# Nanobody edits at a helical surface of a Spo0A domain-containing protein

A lone tyrosine stood among the aliphatic and polar side chains of the helical site examined here. It belonged to the target, the sporulation initiation factor Spo0A C-terminal domain-containing protein from Ruminococcus. The binder was a 124-residue nanobody, and each mutant was compared with the best design so far, called the working design. Nothing was assayed, and all structures and effects on binding were computed predictions.

Target sequence: MKNDIFKNIAIQNGTTEAEVKREIEKSIAEACKDPNAPINNIGSGTVPTPEEVMEYILKEVVKTKMN

Starting nanobody: EVQLVESGGGVVQPGGSLRLSCAASGFTLYIPAMYWYRQAAGIERELIASITIVGDTEYVDSVKGRFTISRDNSENTMYLQMNSLRAEDTGLYYCAALFLSVNPRRGYSLFDYWGQGTLVTVSS

Predicted structure:
């Protein structure tokens, strides 16, 4: 089972996937106002989506720790 | 605040098996990855296995085929099944988790949390 990241977050918080994504979008947009924040490097000059941020964490951050 | 509690350590004969558990509790919103580390006396702590929230696993060569990591996302619990244990597997086994905090003021933050360890002794 590889595709239920937001579902699992929603379960953990007693809410819906849509609300989880909405909250993450708000947080990303606020963080992107700081041009030095690392999150700006994920979206290639645009505000990244919740999916893009989670993919980056799973692919880049987790892999780096194992290596 | 997140707490990680390991359990399942003990004394076992070579060739034996143990199953370790790591339960995460507290105000946990998202744990994208969890890890097992081990530390033998006089040696640096070694990362031995990882698992992501979507079930992707990685192992170091020394435990491949003998150890299996798994997790239950609804319970925020990770397991390590250790088979064919050897004397060199003796050590303190630590659970670690990569915790993602997402909030309106900071976007996201990543934190590593550590358990206190559970002792595994393989007596030769």
């Amino acid at each position: 089972m590889k595709n239920d990241i937001f579902k699992n977050i929603a379960i953990q918080n007693g809410t819906t996937e849509a609300e989880v994504k909405r909250e993450i979008e708000k947080s990303i947009a606020e963080a992107c106002k700081d041009p030095n924040a690392p999150i700006n490097n994920i979206g290639s000059g645009t505000v990244p989506t919740p999916e893009e941020v989670m993919e980056y964490i799973l692919k880049e951050v987790v892999k780096t720790k194992m290596n | 605040e997140v707490q990680l509690v390991e359990s399942g350590g003990g004394v076992v004969q070579p060739g034996g098996s143990l199953r370790l558990s790591c339960a995460a509790s507290g105000f946990t919103l998202y744990i994208p990855a969890m890890y097992w580390y081990r530390q033998a006396a006089g040696i640096e702590r070694e990362l031995i296995a990882s698992i992501t929230i979507v079930g992707d696993t990685e192992y170091v060569d020394s435990v491949k085929g003998r150890f299996t990591i798994s997790r239950d996302n609804s319970e925020n619990t990770m397991y390590l099944q250790m088979n064919s244990l050897r004397a060199e597997d003796t050590g303190l086994y630590y659970c670690a988790a990569l915790f993602l905090s997402v909030n309106p003021r900071r976007g996201y933050s990543l934190f590593d949390y550590w358990g206190q360890g559970t002792l595994v002794t393989v007596s030769s």

Residues were numbered sequentially along each chain, without an antibody scheme.

## Val102Pro

Val102 lay in CDR3, the binder's third variable loop, and had no assignable contacts because the starting design lacked a reliable pose. The predicted effect of proline was favorable for binding, and the mutant became the working design. Pro102 rested against the target's Glu23. Its ring restricts backbone rotation and may have steadied the loop.

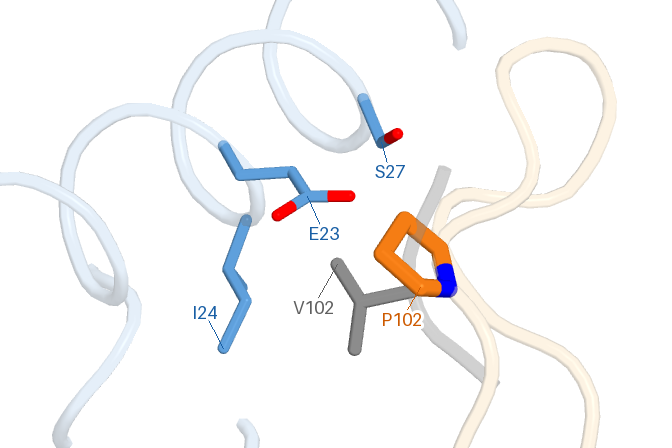
Val102Pro is shown with the old side chain in gray, the new one in orange, and target residues Glu23, Ile24 and Ser27 in blue. Only one of the repeated predictions is pictured each time, with dashes for its possible hydrogen bonds; the text goes by what most predictions agree on, which may be fewer bonds.

## Leu29Asn

Leu29 in CDR1 hydrogen-bonded through its backbone to the target's Asn13. Introducing asparagine was predicted to lower binding sharply, and no dependable pose remained. Since asparagine offers the same backbone groups, leucine's hydrophobic side chain probably helped position the loop.

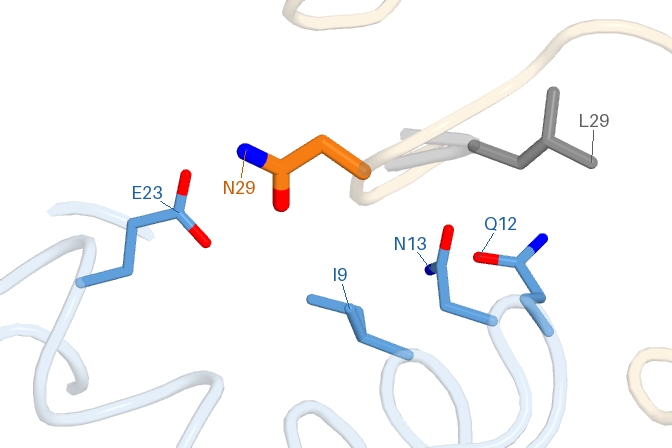
Leu29Asn is laid onto the earlier design's pose beside target residues Ile9, Gln12, Asn13 and Glu23.

## Asn103Ser

The backbone of Asn103 in CDR3 bonded to the target's Ser27. With serine on the binder, modelled binding went down relative to the working design. The mutant could not be placed reliably, so contacts offered no explanation.

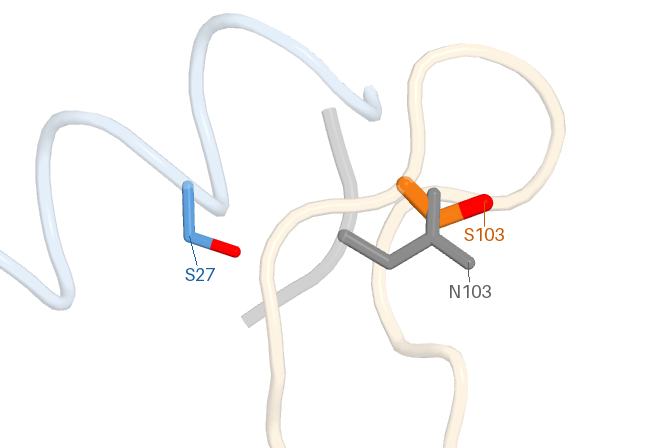
Asn103Ser is shown beside the target's Ser27.

## Pro102Tyr

This edit replaced the CDR3 proline lying against the target's Glu23. When the binder took on tyrosine, the computed result was a large loss of binding. The pose became uncertain, plausibly because the loop had lost proline's restraint.

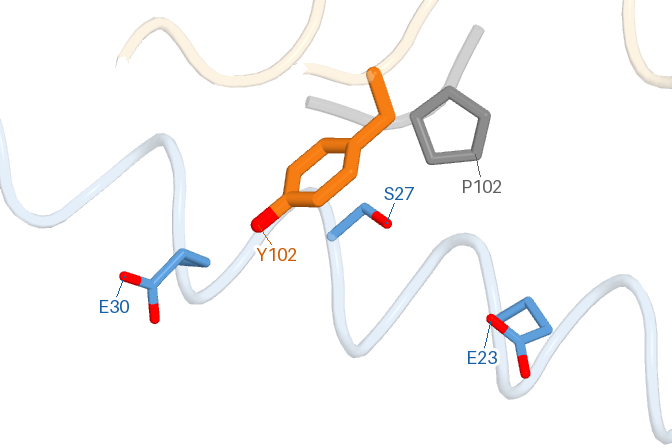
Pro102Tyr appears with target residues Glu23, Ser27 and Glu30.

## Leu110Lys

Leu110 in CDR3 sat against the target's Ile57 and Val61. The lysine mutant was predicted to perform far worse than the working design. It had no credible pose, consistent with the cost of pressing a charge against hydrophobic side chains.

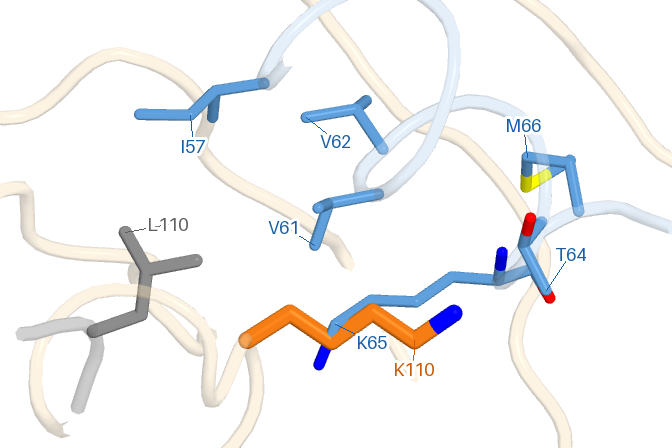
Leu110Lys is overlaid on the earlier design's pose near target residues Ile57, Val61, Val62 and Lys65.

## Pro104Ser

Pro104 in CDR3 contacted the target's Glu30 and shared a backbone-to-backbone hydrogen bond with its Ala31. The serine mutant's predicted affinity came out behind that of the working design. Its placement was unresolved, perhaps because a looser backbone held this geometry less well.

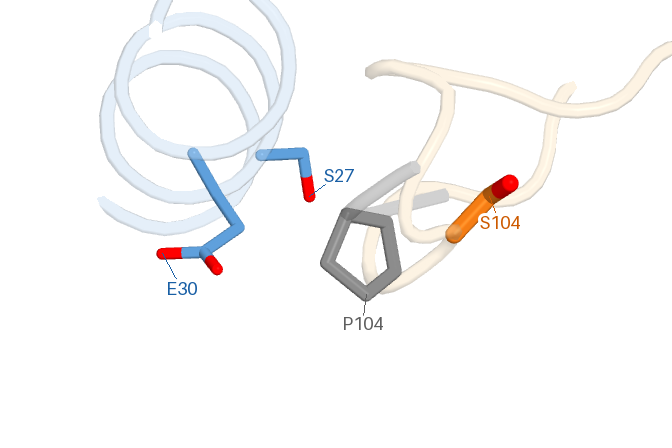
Pro104Ser is shown with target residues Ser27 and Glu30.

## Arg106Gly + Tyr108Leu

In CDR3, Arg106 grazed the target's Ala31 and Ile39, while Tyr108 covered its Ile39, Val53 and Ile57. The pair's predicted effect was neutral for binding, and it was not retained.

Gly106 brushed target residues Glu30 and Ala31, and Leu108 met Ser27. The binder's Leu100 gained packing against target Met54, but its Tyr30 lost a hydrogen bond to Glu23, and its Leu47 and Pro104 lost packing against Lys65 and Glu30, respectively. The contacts did not readily explain why so much rearrangement was tolerated.

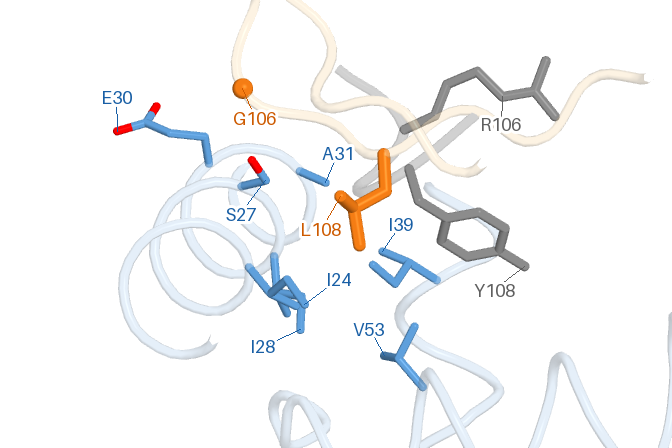
Arg106Gly + Tyr108Leu appears among target residues including Ser27, Glu30, Ala31, Ile39 and Val53.

## Pro102Ser + Asn103Thr

These CDR3 neighbors provided packing against the target's Glu23 and a backbone bond to its Ser27. Introducing serine and threonine together lowered predicted binding greatly and left no trustworthy pose. Lost proline rigidity was a plausible cause, although the two edits could not be separated.

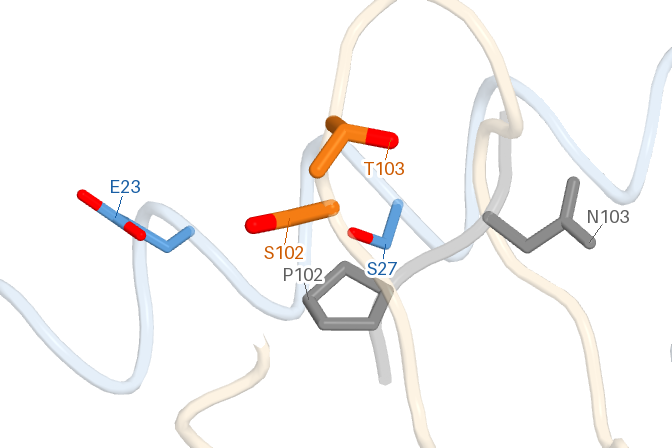
Pro102Ser + Asn103Thr is shown beside target residues Glu23 and Ser27.

## Thr52Glu

Thr52 in CDR2 leaned on the target's Leu58. With glutamate there, computed binding fell far below that of the working design. No convincing pose emerged, and a longer, charged side chain probably suited this nonpolar surface poorly.

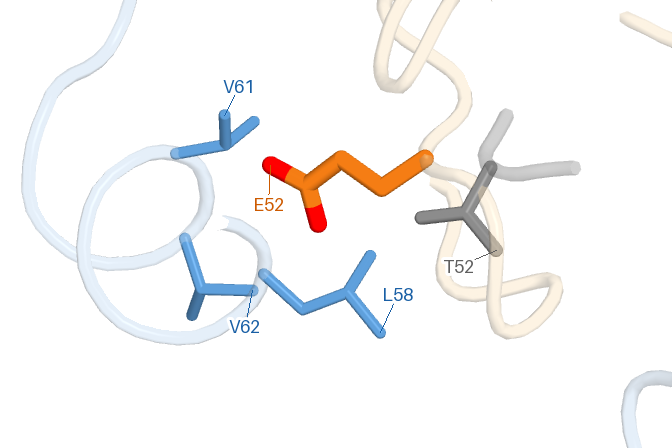
Thr52Glu appears with target residues Leu58, Val61 and Val62.

## Pro32Ile + Gly55Asp

Pro32 in CDR1 lay against the target's Met54 and Ile57, whereas Gly55 in CDR2 had no lasting contact. When the binder took on both edits, the result was a large improvement in predicted binding, and both were carried forward.

Ile32 lightly touched target residues Ile9, Met54, Ile57 and Leu58, while Asp55 found no stable partner. The backbone of the binder's Ile53 gained a bond to target Asn8, and its Leu100 packed against Met54. Binder Asn73 shifted its bond with Asn8 to that residue's backbone and lost packing against Gln12, and binder Leu29 lost its bond to Asn13. The interface may have settled into a better overall fit, but neither edit could be credited alone.

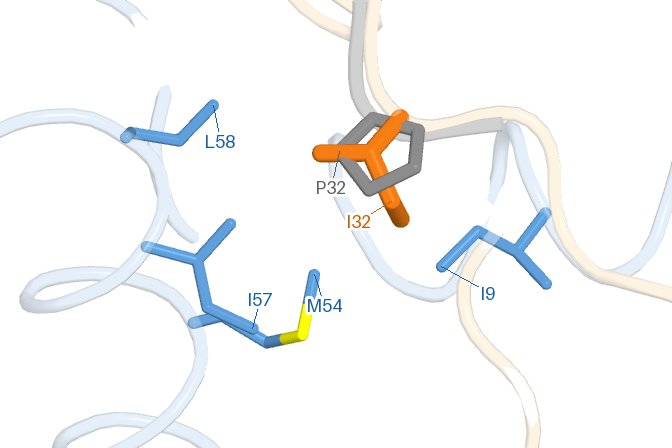
Pro32Ile is shown with target residues Ile9, Met54, Ile57 and Leu58.

## Gly107Trp

Gly107 in CDR3 skimmed the target's Ser27, Ile28, Ala31 and Ile39. In the predictions, the tryptophan mutant performed worse than the working design. Its ring reached target residues Ile39, Ile42, Val53 and Ile57, but the binder lost Ile53's packing against Ile5, Pro102's against Glu23, and Asn103's bond to Ser27. Accommodating the bulk apparently cost more than the new hydrophobic contact returned.

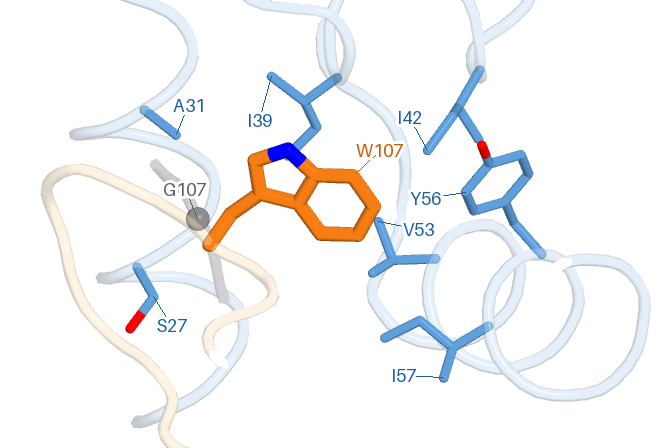
Gly107Trp appears among target residues including Ile39, Ile42, Val53, Tyr56 and Ile57.

## Ile31Gln

Ile31 in CDR1 bonded to the target's Gln12 through its backbone. The glutamine mutant's predicted affinity came out ahead, making it the working design. Gln31 both hydrogen-bonded to Gln12 and packed against it. In the binder's framework, Asn73 regained packing against Gln12 and Asn76 gained a bond to it, while Leu29 in CDR1 recovered its bond to Asn13. An amide, able to donate and accept hydrogen bonds, probably suited this polar patch better than a hydrocarbon.

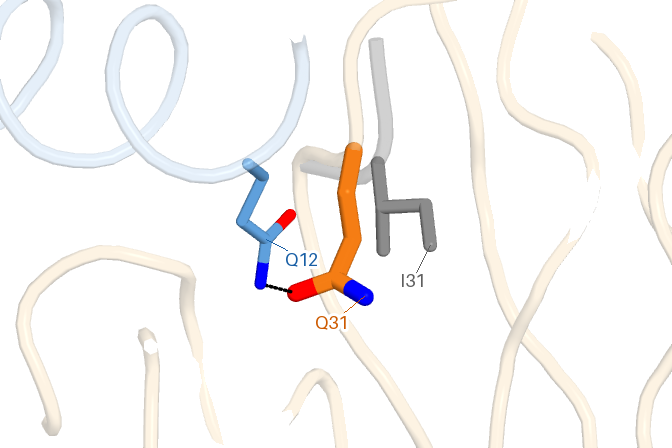
Ile31Gln is shown beside the target's Gln12.

## Arg105Ser

Arg105 in CDR3 made only glancing contact with the target's Ala31. The computed effect of serine was neutral for binding, and arginine stayed. Ser105 touched Ala31 just as lightly, suggesting that the long, charged side chain contributed little.

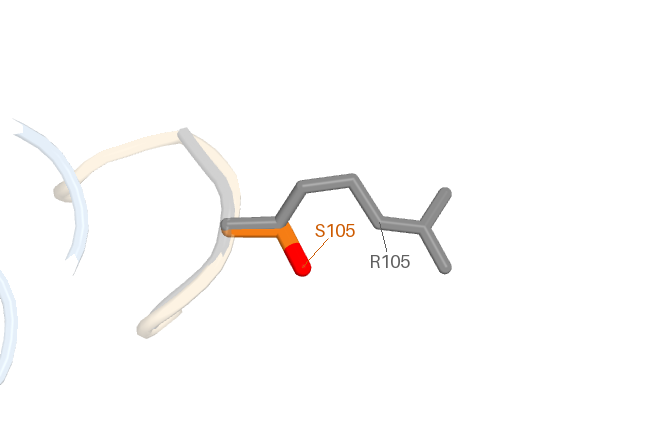
Arg105Ser is shown with no target residue near enough to draw.

## Tyr59Met

Tyr59 in CDR2 just reached the target's Met66. Introducing methionine was predicted to leave binding intact, and the edit was not kept. Met59 made the same marginal contact, so the aromatic ring seemed dispensable.

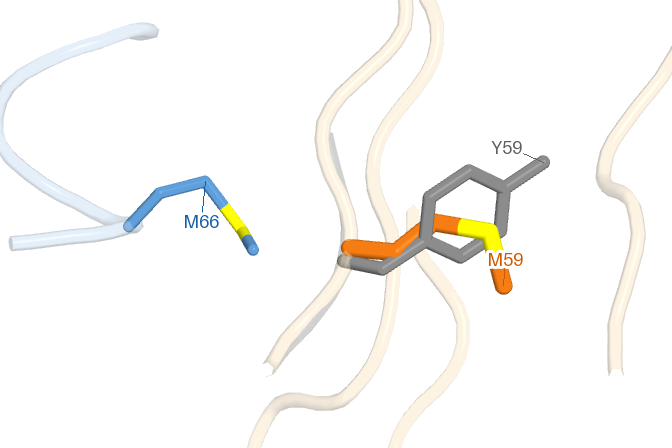
Tyr59Met appears beside the target's Met66.

## Gln31Leu + Asn103Ser

Gln31 in CDR1 bonded to and lay against the target's Gln12, while Asn103 in CDR3 bonded to its Ser27. With both edits on the binder, modelled binding went down.

Leu31 made only a backbone bond to Gln12, and Ser103 preserved the backbone bond to Ser27. The binder's Ile53 gained contact with target Ile9, but its Leu29 lost the Asn13 bond, and its Val54 and Asn73 lost packing against Asp4 and Gln12. A weaker polar network may have contributed, though Asn103Ser had already been unfavorable alone.

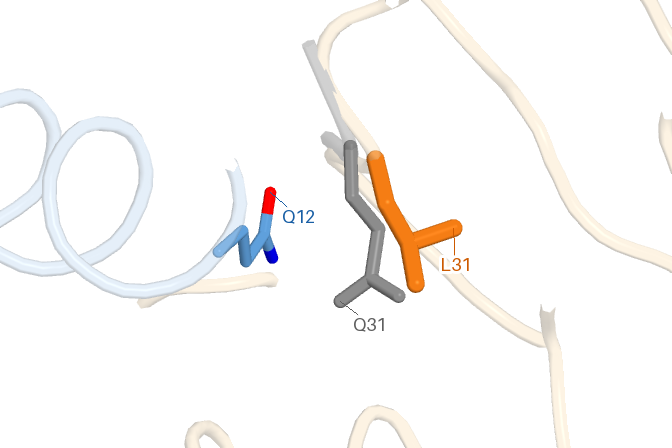
Gln31Leu is shown with the target's Gln12.

## Pro102Asn

Pro102 in CDR3 still rested on the target's Glu23. When the binder took on asparagine, a large loss of binding was predicted. Asn102 only brushed Glu23 and Ser27, and the binder's Pro104 gained contact with target Lys26. Farther away, binder Leu29 lost its Asn13 bond, and Gln31 and Asn73 lost packing against target Gln12. A less constrained CDR3 may have altered how the whole nanobody sat.

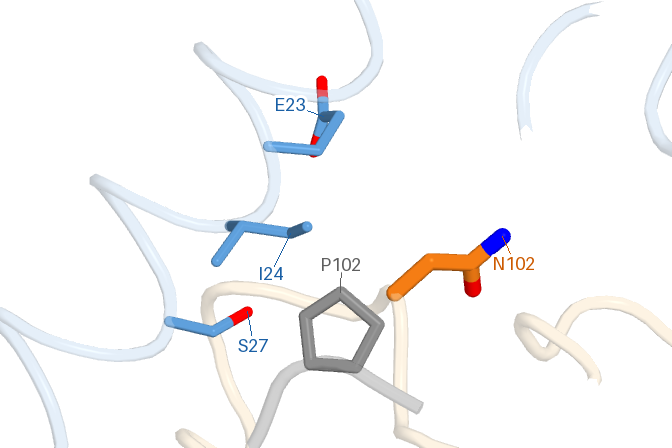
Pro102Asn appears with target residues Glu23, Ile24 and Ser27.

## Ile31Gln + Pro32Ile + Gly55Asp + Val102Pro

The best design overall carried these four edits. It was predicted to bind far better than the start, with a confidently modelled interface.

Final nanobody: EVQLVESGGGVVQPGGSLRLSCAASGFTLYQIAMYWYRQAAGIERELIASITIVDDTEYVDSVKGRFTISRDNSENTMYLQMNSLRAEDTGLYYCAALFLSPNPRRGYSLFDYWGQGTLVTVSS

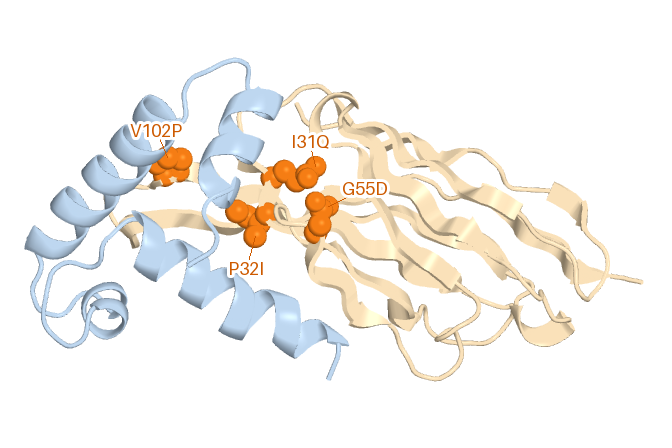
The final complex is shown with the target in pale blue, the binder in pale orange, and side chains differing from the start as orange spheres.

The predictions favored amides at binder positions 31, 73 and 76 around the target's Gln12, and a restrained Pro102, Asn103, Pro104 segment along its helix from Glu23 to Ala31. They also favored uncharged packing partners for the hydrophobic face: binder Ile32 against Met54, Thr52 against Leu58, and Leu110 against Ile57 and Val61. Ile32, however, was evaluated only together with Asp55. Binder Tyr30's packing and Asp112's salt bridge to target Lys65 also formed part of the interface but were never edited.

Binder positions 59 and 105, and 106 with 108, tolerated the edits tried. The predictions disfavored charge at 52 or 110, asparagine in place of Leu29, serine at 103 or 104, tryptophan at 107, and, most consistently, replacement of Pro102.